The binder covers a stretch of strands and loops on a CheW-like domain-containing protein from Deinococcus cavernae. Much of this surface is hydrophobic, with positively charged side chains along its border.

Target sequence: MRRASLLTGLEVSDGEQSHGQVVGLVYDTARLLFGVLLQREGLTGLTVLPIRNLDWRDREVLHVKGWARPQAMTEVHRPVTGLPVKVARVRGMAFVHDLFIDPASSRVASFQLAALPEAQQDAHTVCVPGEEVERRAGKLVVAPQVLIRLTSALHTPRAVA

Starting binder, a 68-residue miniprotein: QLSAESAASYYQSIIKQEKENFSKLYDLYMEFKSKGKSLKDLKDFLKSNSAEYKELAPLYKDLFEDDQ

This is the structural model for those sequences.
Amino acid sequence: MRRASLLTGLEVSDGEQSHGQVVGLVYDTARLLFGVLLQREGLTGLTVLPIRNLDWRDREVLHVKGWARPQAMTEVHRPVTGLPVKVARVRGMAFVHDLFIDPASSRVASFQLAALPEAQQDAHTVCVPGEEVERRAGKLVVAPQVLIRLTSALHTPRAVA
Amino acid sequence: QLSAESAASYYQSIIKQEKENFSKLYDLYMEFKSKGKSLKDLKDFLKSNSAEYKELAPLYKDLFEDDQ
């Protein structure tokens, strides 16, 4: 599994040229796709490549699959960290803390969610399989049972030595 | 200054702003819930105080409203 928050600075290449380094992950709210946000050295424009268009098996460089080309970042691209998560049919608040990519499939394996605004570590988070998360314009949606898990995680004791 | 801002700094500033907005809305949500007020009361409050909370209305919509 590849943790998204640890990808910053990773090189993206198509074998002929570098497409820059990963700044972080974004959610394309128009296409409902996750992608990497890229900055090329010496250039001010930011671009995006969908995660499905990258080979994630090499831990040192992300390789572009086929003919995919970076597209300009626009207002439809939102950072994945902090993305709002609606809990279906119940009153609850959550946001995306991080996500994990499956290198075998080039898909989101799981979303790591938090409910507390001060959650900056894994201690008060819950991982939800990617297939259990519904993608919507501007947000993600999860089943009501996820709120129960998030509430339980708020009271999880820290590990002791 | 403009030419000094990195892509990473820009990306992190957006994340910081979104987390601050979430935190503000969370505090209001918990306050209204503790007083027995409804989500509609919270929506009306945000609307009546839109100058102060203008960035919270989209977040409220994302978190609490169904897509129709």

The binder's first helix runs from the target's V23 and Q39, past P79, to F95 and P117. Its second helix meets the target's P84 and M93, and its acidic tail reaches K86, R136 and K139. All structures and outcomes here are computed predictions, and none comes from a binding experiment.

Each variant is built on, and compared with, the best design so far, called the working design. Mutations always refer to the binder.

## A8I+E18Q

What happens when A8I+E18Q enlarges one side chain of the first helix and neutralizes another? The result is a predicted gain, and both mutations enter the working design. I8 rests against the target's T8 and V23, where alanine only grazed the surface. Q18 gives up a salt bridge to the target's R78, but lies against P79 and hydrogen-bonds to the backbone of T81. Unlike a carboxylate, an amide can both donate and accept hydrogen bonds, which may suit this loop. Either mutation could account for the gain.

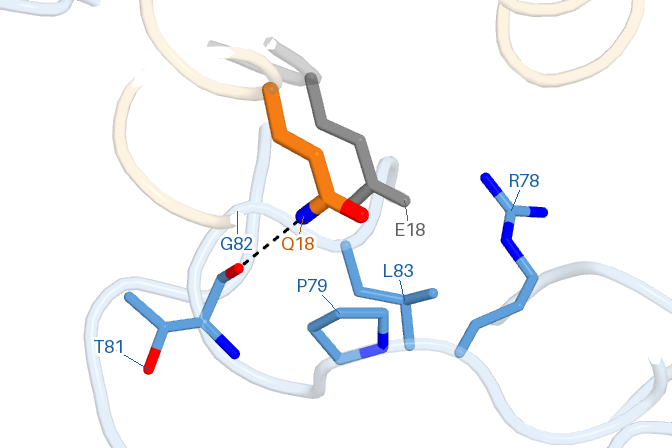
E18Q near the target's R78, P79 and T81, with the old side chain in gray, the new one in orange and target residues in blue. Each close-up shows one of several predicted models, with close polar atoms joined by dashes; the description keeps to bonds found in a majority of the models.

## L2A

Does trimming the N-terminal loop with L2A matter? Predicted binding is essentially unchanged, and the working design keeps leucine. L2 only brushes the target's Q39, L43 and T44, and alanine is just as loosely placed near E41, so there was probably little to lose.

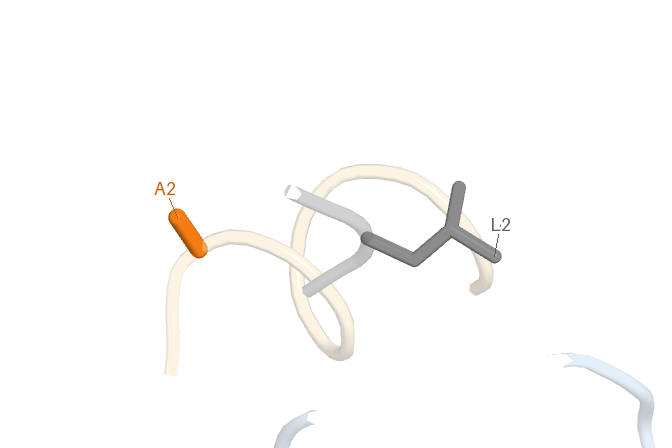
L2A, with the old binder laid onto the new pose and no target residue close enough to draw.

## Q18W

How does the first helix take Q18W? The model predicts a large loss and cannot place the binder reliably. Glutamine fitted against the target's P79 while bonding to the T81 backbone. A bulky, rigid indole probably cannot reproduce that close polar fit.

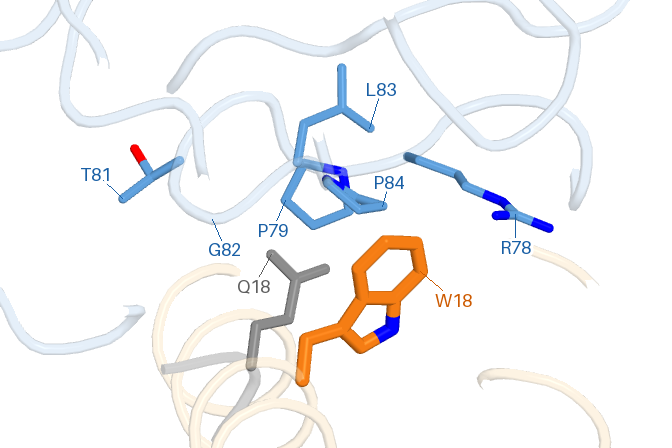
Q18W beside the target's R78, P79, T81 and G82.

## F22M+E65D

What comes of F22M+E65D? The pair is computed to be unfavorable. F22 lay across the target's M93, A94, F95 and P117; methionine keeps the last two and touches P84, but leaves M93 and A94. In the tail, D65 lacks the backbone hydrogen bond that E65 made with the target's K139. A flexible chain may cover the hydrophobic patch less well than a ring, though both mutations could contribute.

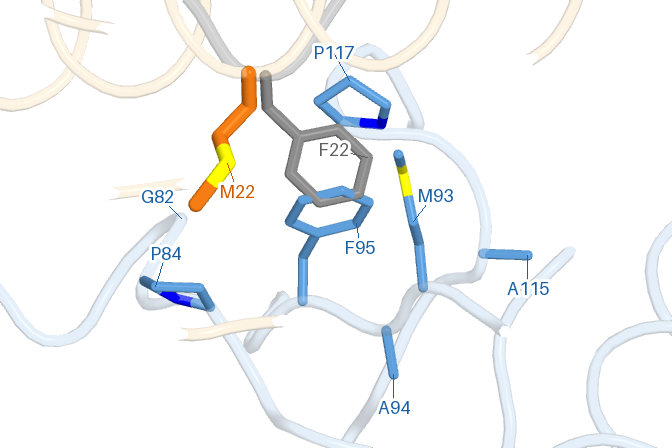
F22M among the target's P84, M93, A94, F95 and P117.

## A4S+F22Q

What if A4S+F22Q makes two nonpolar positions polar? This variant is far less likely to bind, by the model. S4 loses alanine's contact with the target's Q21. Q22 finds a hydrogen bond to the target's G82 backbone and stays near F95 and P117, but it too abandons M93 and A94. An amide plausibly suits this greasy patch poorly, although the serine may share the blame.

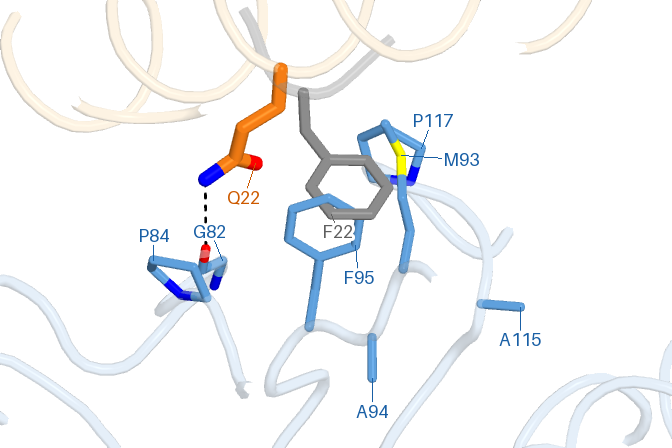
F22Q near the target's G82, M93, F95 and P117.

## L63V+F64W

How does the end of the second helix respond to L63V+F64W? The mutations are predicted to impair binding, and neither is kept. L63 spanned the target's P84 and M93, whereas the shorter valine reaches only M93. W64 retains phenylalanine's contact with the target's M93 and adds R91 and a hydrogen bond to the G92 backbone. Those additions may not offset the shorter side chain next door, or the indole may carry a cost of its own.

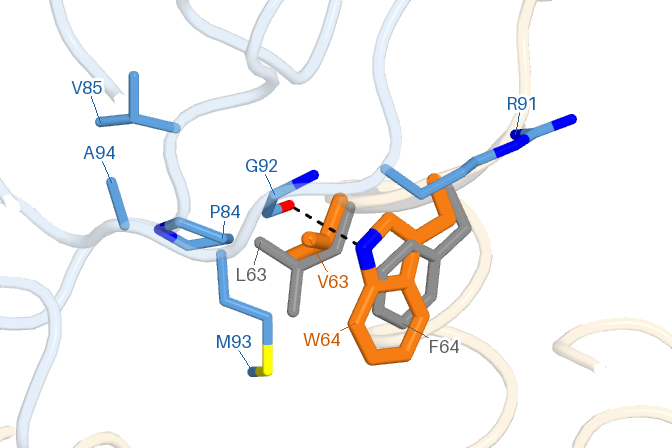
L63V+F64W beside the target's P84, R91, G92 and M93.

## L25I+F64H

What does L25I+F64H do, with one mutation in each helix? It brings a large predicted loss, with no dependable bound arrangement. The binder's L25 and F64 both leaned on the target's M93. Isoleucine branches closer to the backbone and histidine is more polar, so either might disturb that hydrophobic cluster, but there is no reliable structure to confirm it.

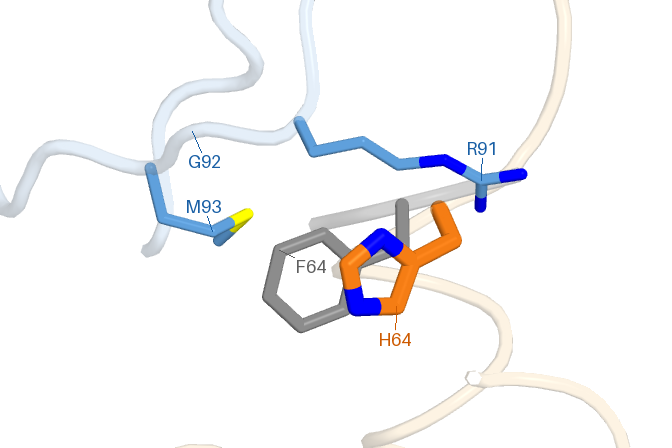
F64H near the target's R91, G92 and M93.

## Q18K+L63T

Where does Q18K+L63T leave the design? It is computed to be strongly unfavorable, and again the binder's position becomes uncertain. Lysine replaces the amide that bonded to the target's T81 backbone and would bring positive charge near R78. Threonine puts a short, polar side chain where leucine covered the target's P84 and M93. Both are plausible costs, and they cannot be separated here.

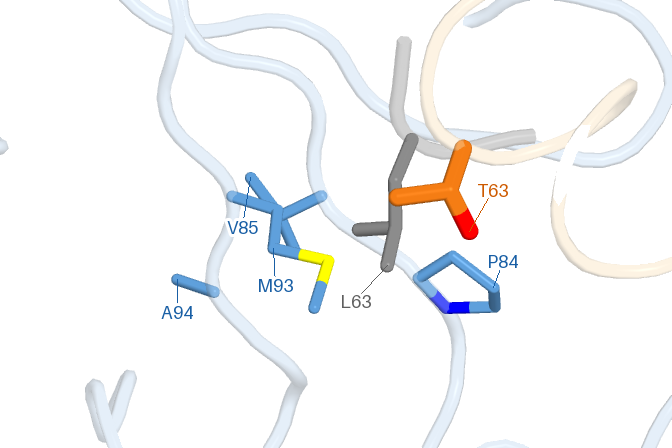
L63T near the target's P84, V85 and M93.

## S23Y+Y26V

What is the effect of moving a tyrosine along the first helix with S23Y+Y26V? The model predicts a loss. Y23 touches the target's F95, where serine touched P117. V26 keeps the old tyrosine's contact with the target's L116 but falls short of M93, and the binder's L25 also loses M93. Thinner coverage of that methionine is a likely explanation.

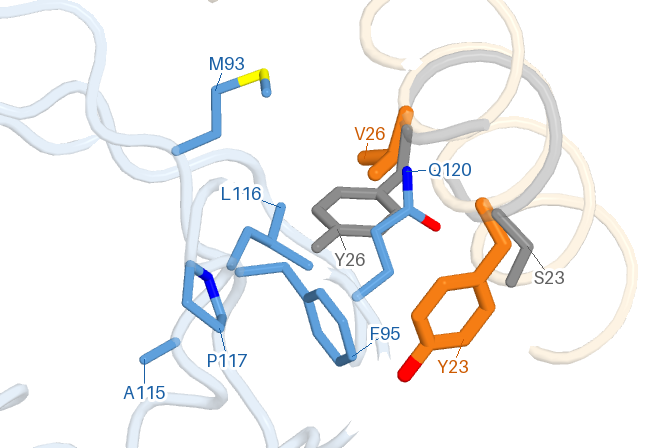
S23Y+Y26V near the target's M93, F95, L116 and P117.

## I8R+Y26M

How do the long, flexible side chains of I8R+Y26M fare? Binding is less likely, by the model. R8 stays against the target's T8 and hydrogen-bonds to Q21, but loses isoleucine's contact with V23. M26 has no consistent partner, whereas tyrosine met the target's M93 and L116. The binder's F22 also slips off M93, and Q18 loses its backbone bond. As in the previous variant, the loss of the ring at 26 may matter, though it is never tested alone.

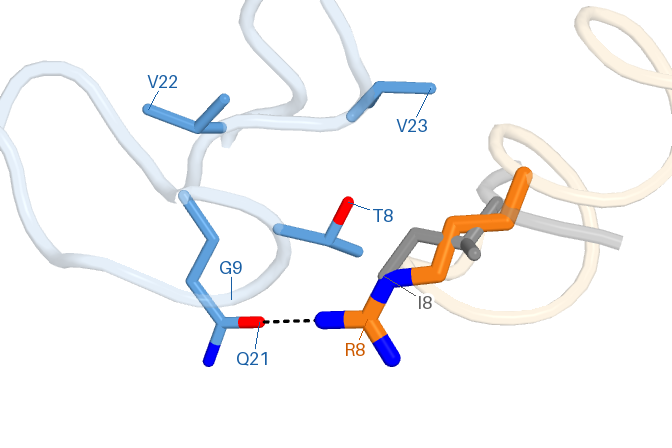
I8R beside the target's T8, Q21 and V23.

## Y11M+E65K

What follows from Y11M+E65K, which removes a ring and reverses a charge? The prediction stays about level, so the working design stands. M11 preserves tyrosine's contacts with the target's V23, L37 and P79, while losing G24 and the hydrogen bond to the L25 backbone. K65 loses the backbone bond to the target's K139. Unless opposing effects cancel, neither bond seems essential, and hydrophobic filling may be the main job of position 11.

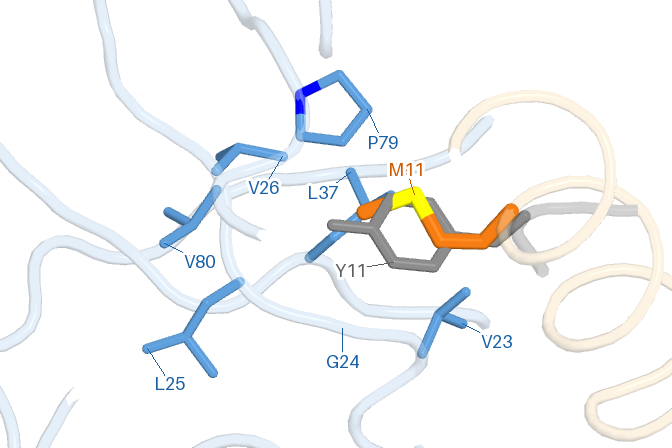
Y11M among the target's V23, L25, L37 and P79.

## L2M+L59A

What about lengthening one leucine and shortening another with L2M+L59A? The pair is predicted to impair binding severely. M2 engages the target's Q39 and forms backbone hydrogen bonds with it and G42, where leucine made only glancing contact. A59, however, no longer reaches the target's P84. The binder's F22 also leaves M93 and A94, and Q18 loses its bond to T81. Added contacts at the terminus apparently cannot make up for a loosened center.

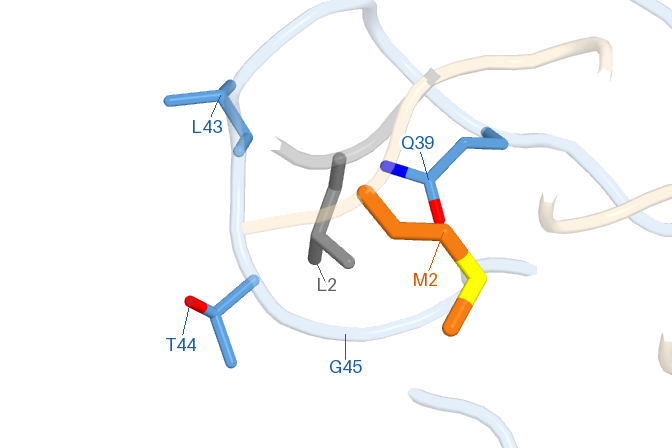
L2M near the target's Q39, L43 and T44.

## A4L

Does A4L, near the start of the first helix, make a difference? It gives a predicted gain and is carried forward. Leucine meets the target's Q21, as alanine did, but offers more nonpolar surface. Farther along, the binder's Y10, Y11 and I15 pick up contacts with the target's L46, L25 and P79, respectively. The larger side chain may help seat the whole helix.

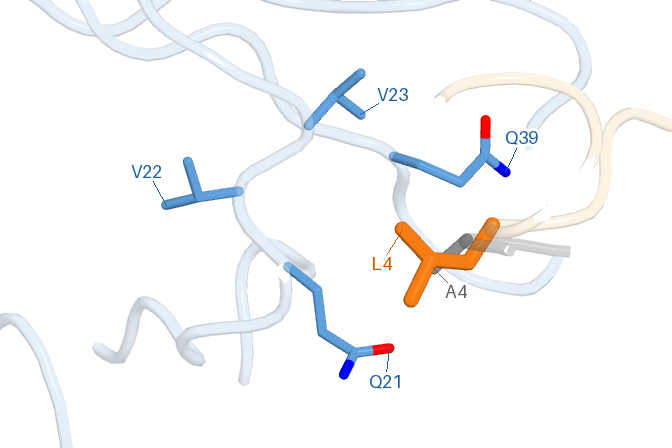
A4L beside the target's Q21, V23 and Q39.

## I14M+F22W

How does the middle of the first helix take I14M+F22W? This variant is more likely to bind, by the model, and becomes the working design. M14 keeps isoleucine's contact with the target's P79 and extends to M73. W22 covers the target's M93, A94, F95 and P117 as phenylalanine did, adds A115, and hydrogen-bonds to the A94 backbone. An indole offers a broad nonpolar face with a hydrogen-bond donor on its edge, which seems well matched to this patch. The methionine may contribute as well.

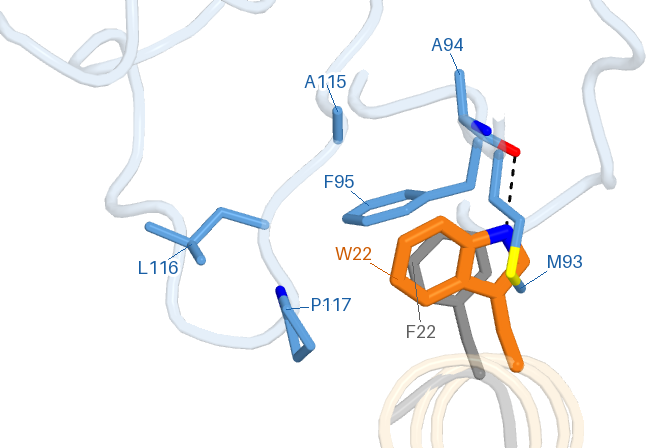
F22W against the target's M93, A94, F95, A115 and P117.

## L2I+M14F

What happens with the hydrophobic exchanges L2I+M14F? The predicted loss is large. In the working design, L2 now touches the target's L46 and makes a backbone hydrogen bond with Q39, and isoleucine keeps both. F14 likewise retains the target's M73 and P79, so the local contacts explain little. Elsewhere, the binder's W22 loses M93 and its bond to A94, and Q18 loses a hydrogen bond to R78. A rigid ring at 14 might shift the helix.

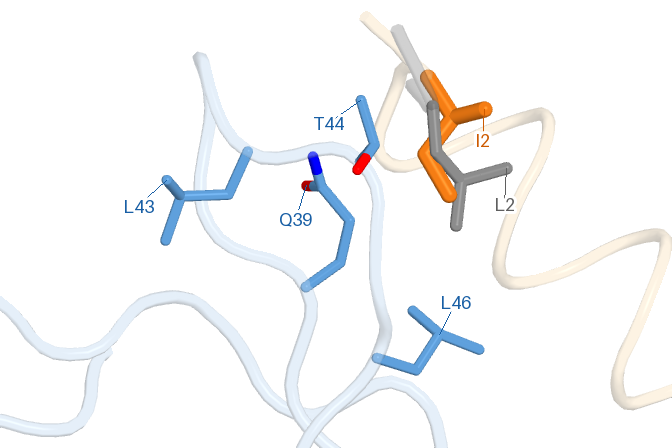
L2I near the target's Q39, L43, T44 and L46.

## D67T

What does neutralizing a tail residue with D67T do? It is computed to be unfavorable, and aspartate stays. D67 formed salt bridges with the target's R136 and K139, while threonine holds on to nothing. The binder's E65 regains its backbone bond to K139, but that does not compensate. Negative charge here appears useful, even at the edge of the interface.

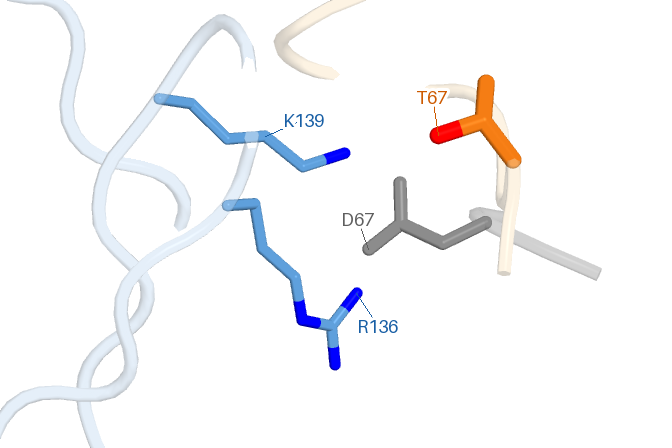
D67T near the target's R136 and K139.

## I15L+E65Q

How do the conservative mutations I15L+E65Q compare? They are predicted to impair binding greatly. L15 touches the target's P79 and T81 just as isoleucine did, and E65 had only faint contacts to lose, so neither site explains much. However, the binder's Q18 loses the target's R78 and G82, and W22 exchanges M93 for P84. The altered branching at 15 may displace these neighbors along the helix.

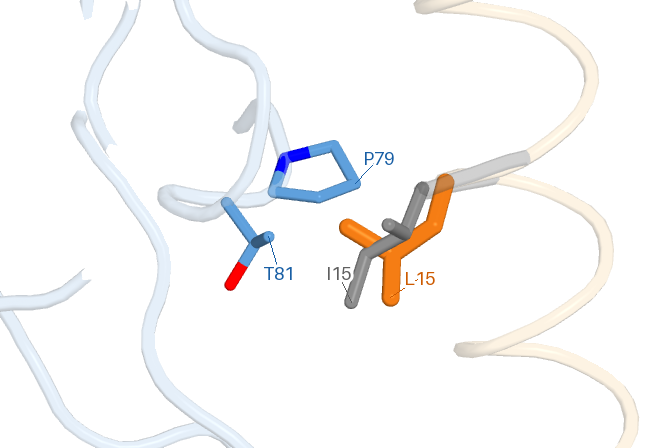
I15L beside the target's P79 and T81.

## What the target wants

The best design overall carries A4L+A8I+I14M+E18Q+F22W. It has a confidently modelled interface and is predicted to bind far better than the starting binder.

Final sequence: QLSLESAISYYQSMIKQQKENWSKLYDLYMEFKSKGKSLKDLKDFLKSNSAEYKELAPLYKDLFEDDQ

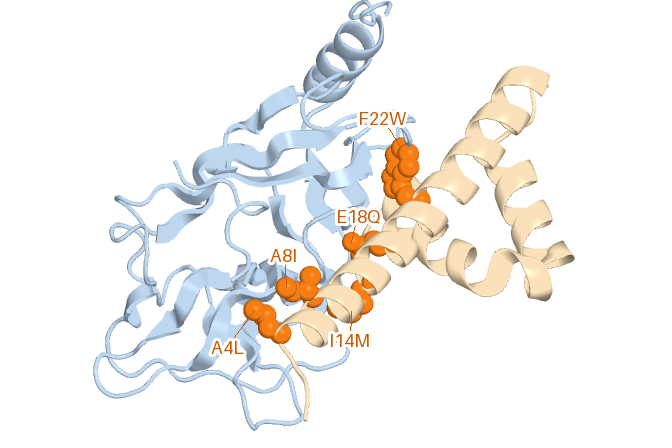
The final complex, with the target in pale blue, the binder in pale orange and the side chains that differ from the start as orange spheres.

The predictions favor thorough hydrophobic coverage of the target's M93 and its surroundings. On the binder, that means a large aromatic at 22, with tryptophan in the best design, supported by L25, Y26, L63 and F64. Leucines at 59 and 63 reach the target's P84. Variants that shorten these side chains or make them polar fare worse, although that evidence comes from paired mutations.

Along the first helix, the model favors leucine at 4 near the target's Q21, isoleucine at 8 near T8, and M14 and I15 against P79. Position 11 appears to accept either tyrosine or methionine. Position 18 suits a neutral amide that can bond to the backbone of the target's P79 and T81, while tryptophan, and possibly lysine, should be avoided. In the tail, aspartate at 67 is favored opposite the target's R136 and K139.

Positions 2 and 65 each tolerate at least one substitution. Elsewhere, even a modest hydrophobic exchange calls for caution, especially at 14 and 15: large predicted losses repeatedly coincide with the binder's residue 22 drifting off the target's M93, whatever contacts are gained in return.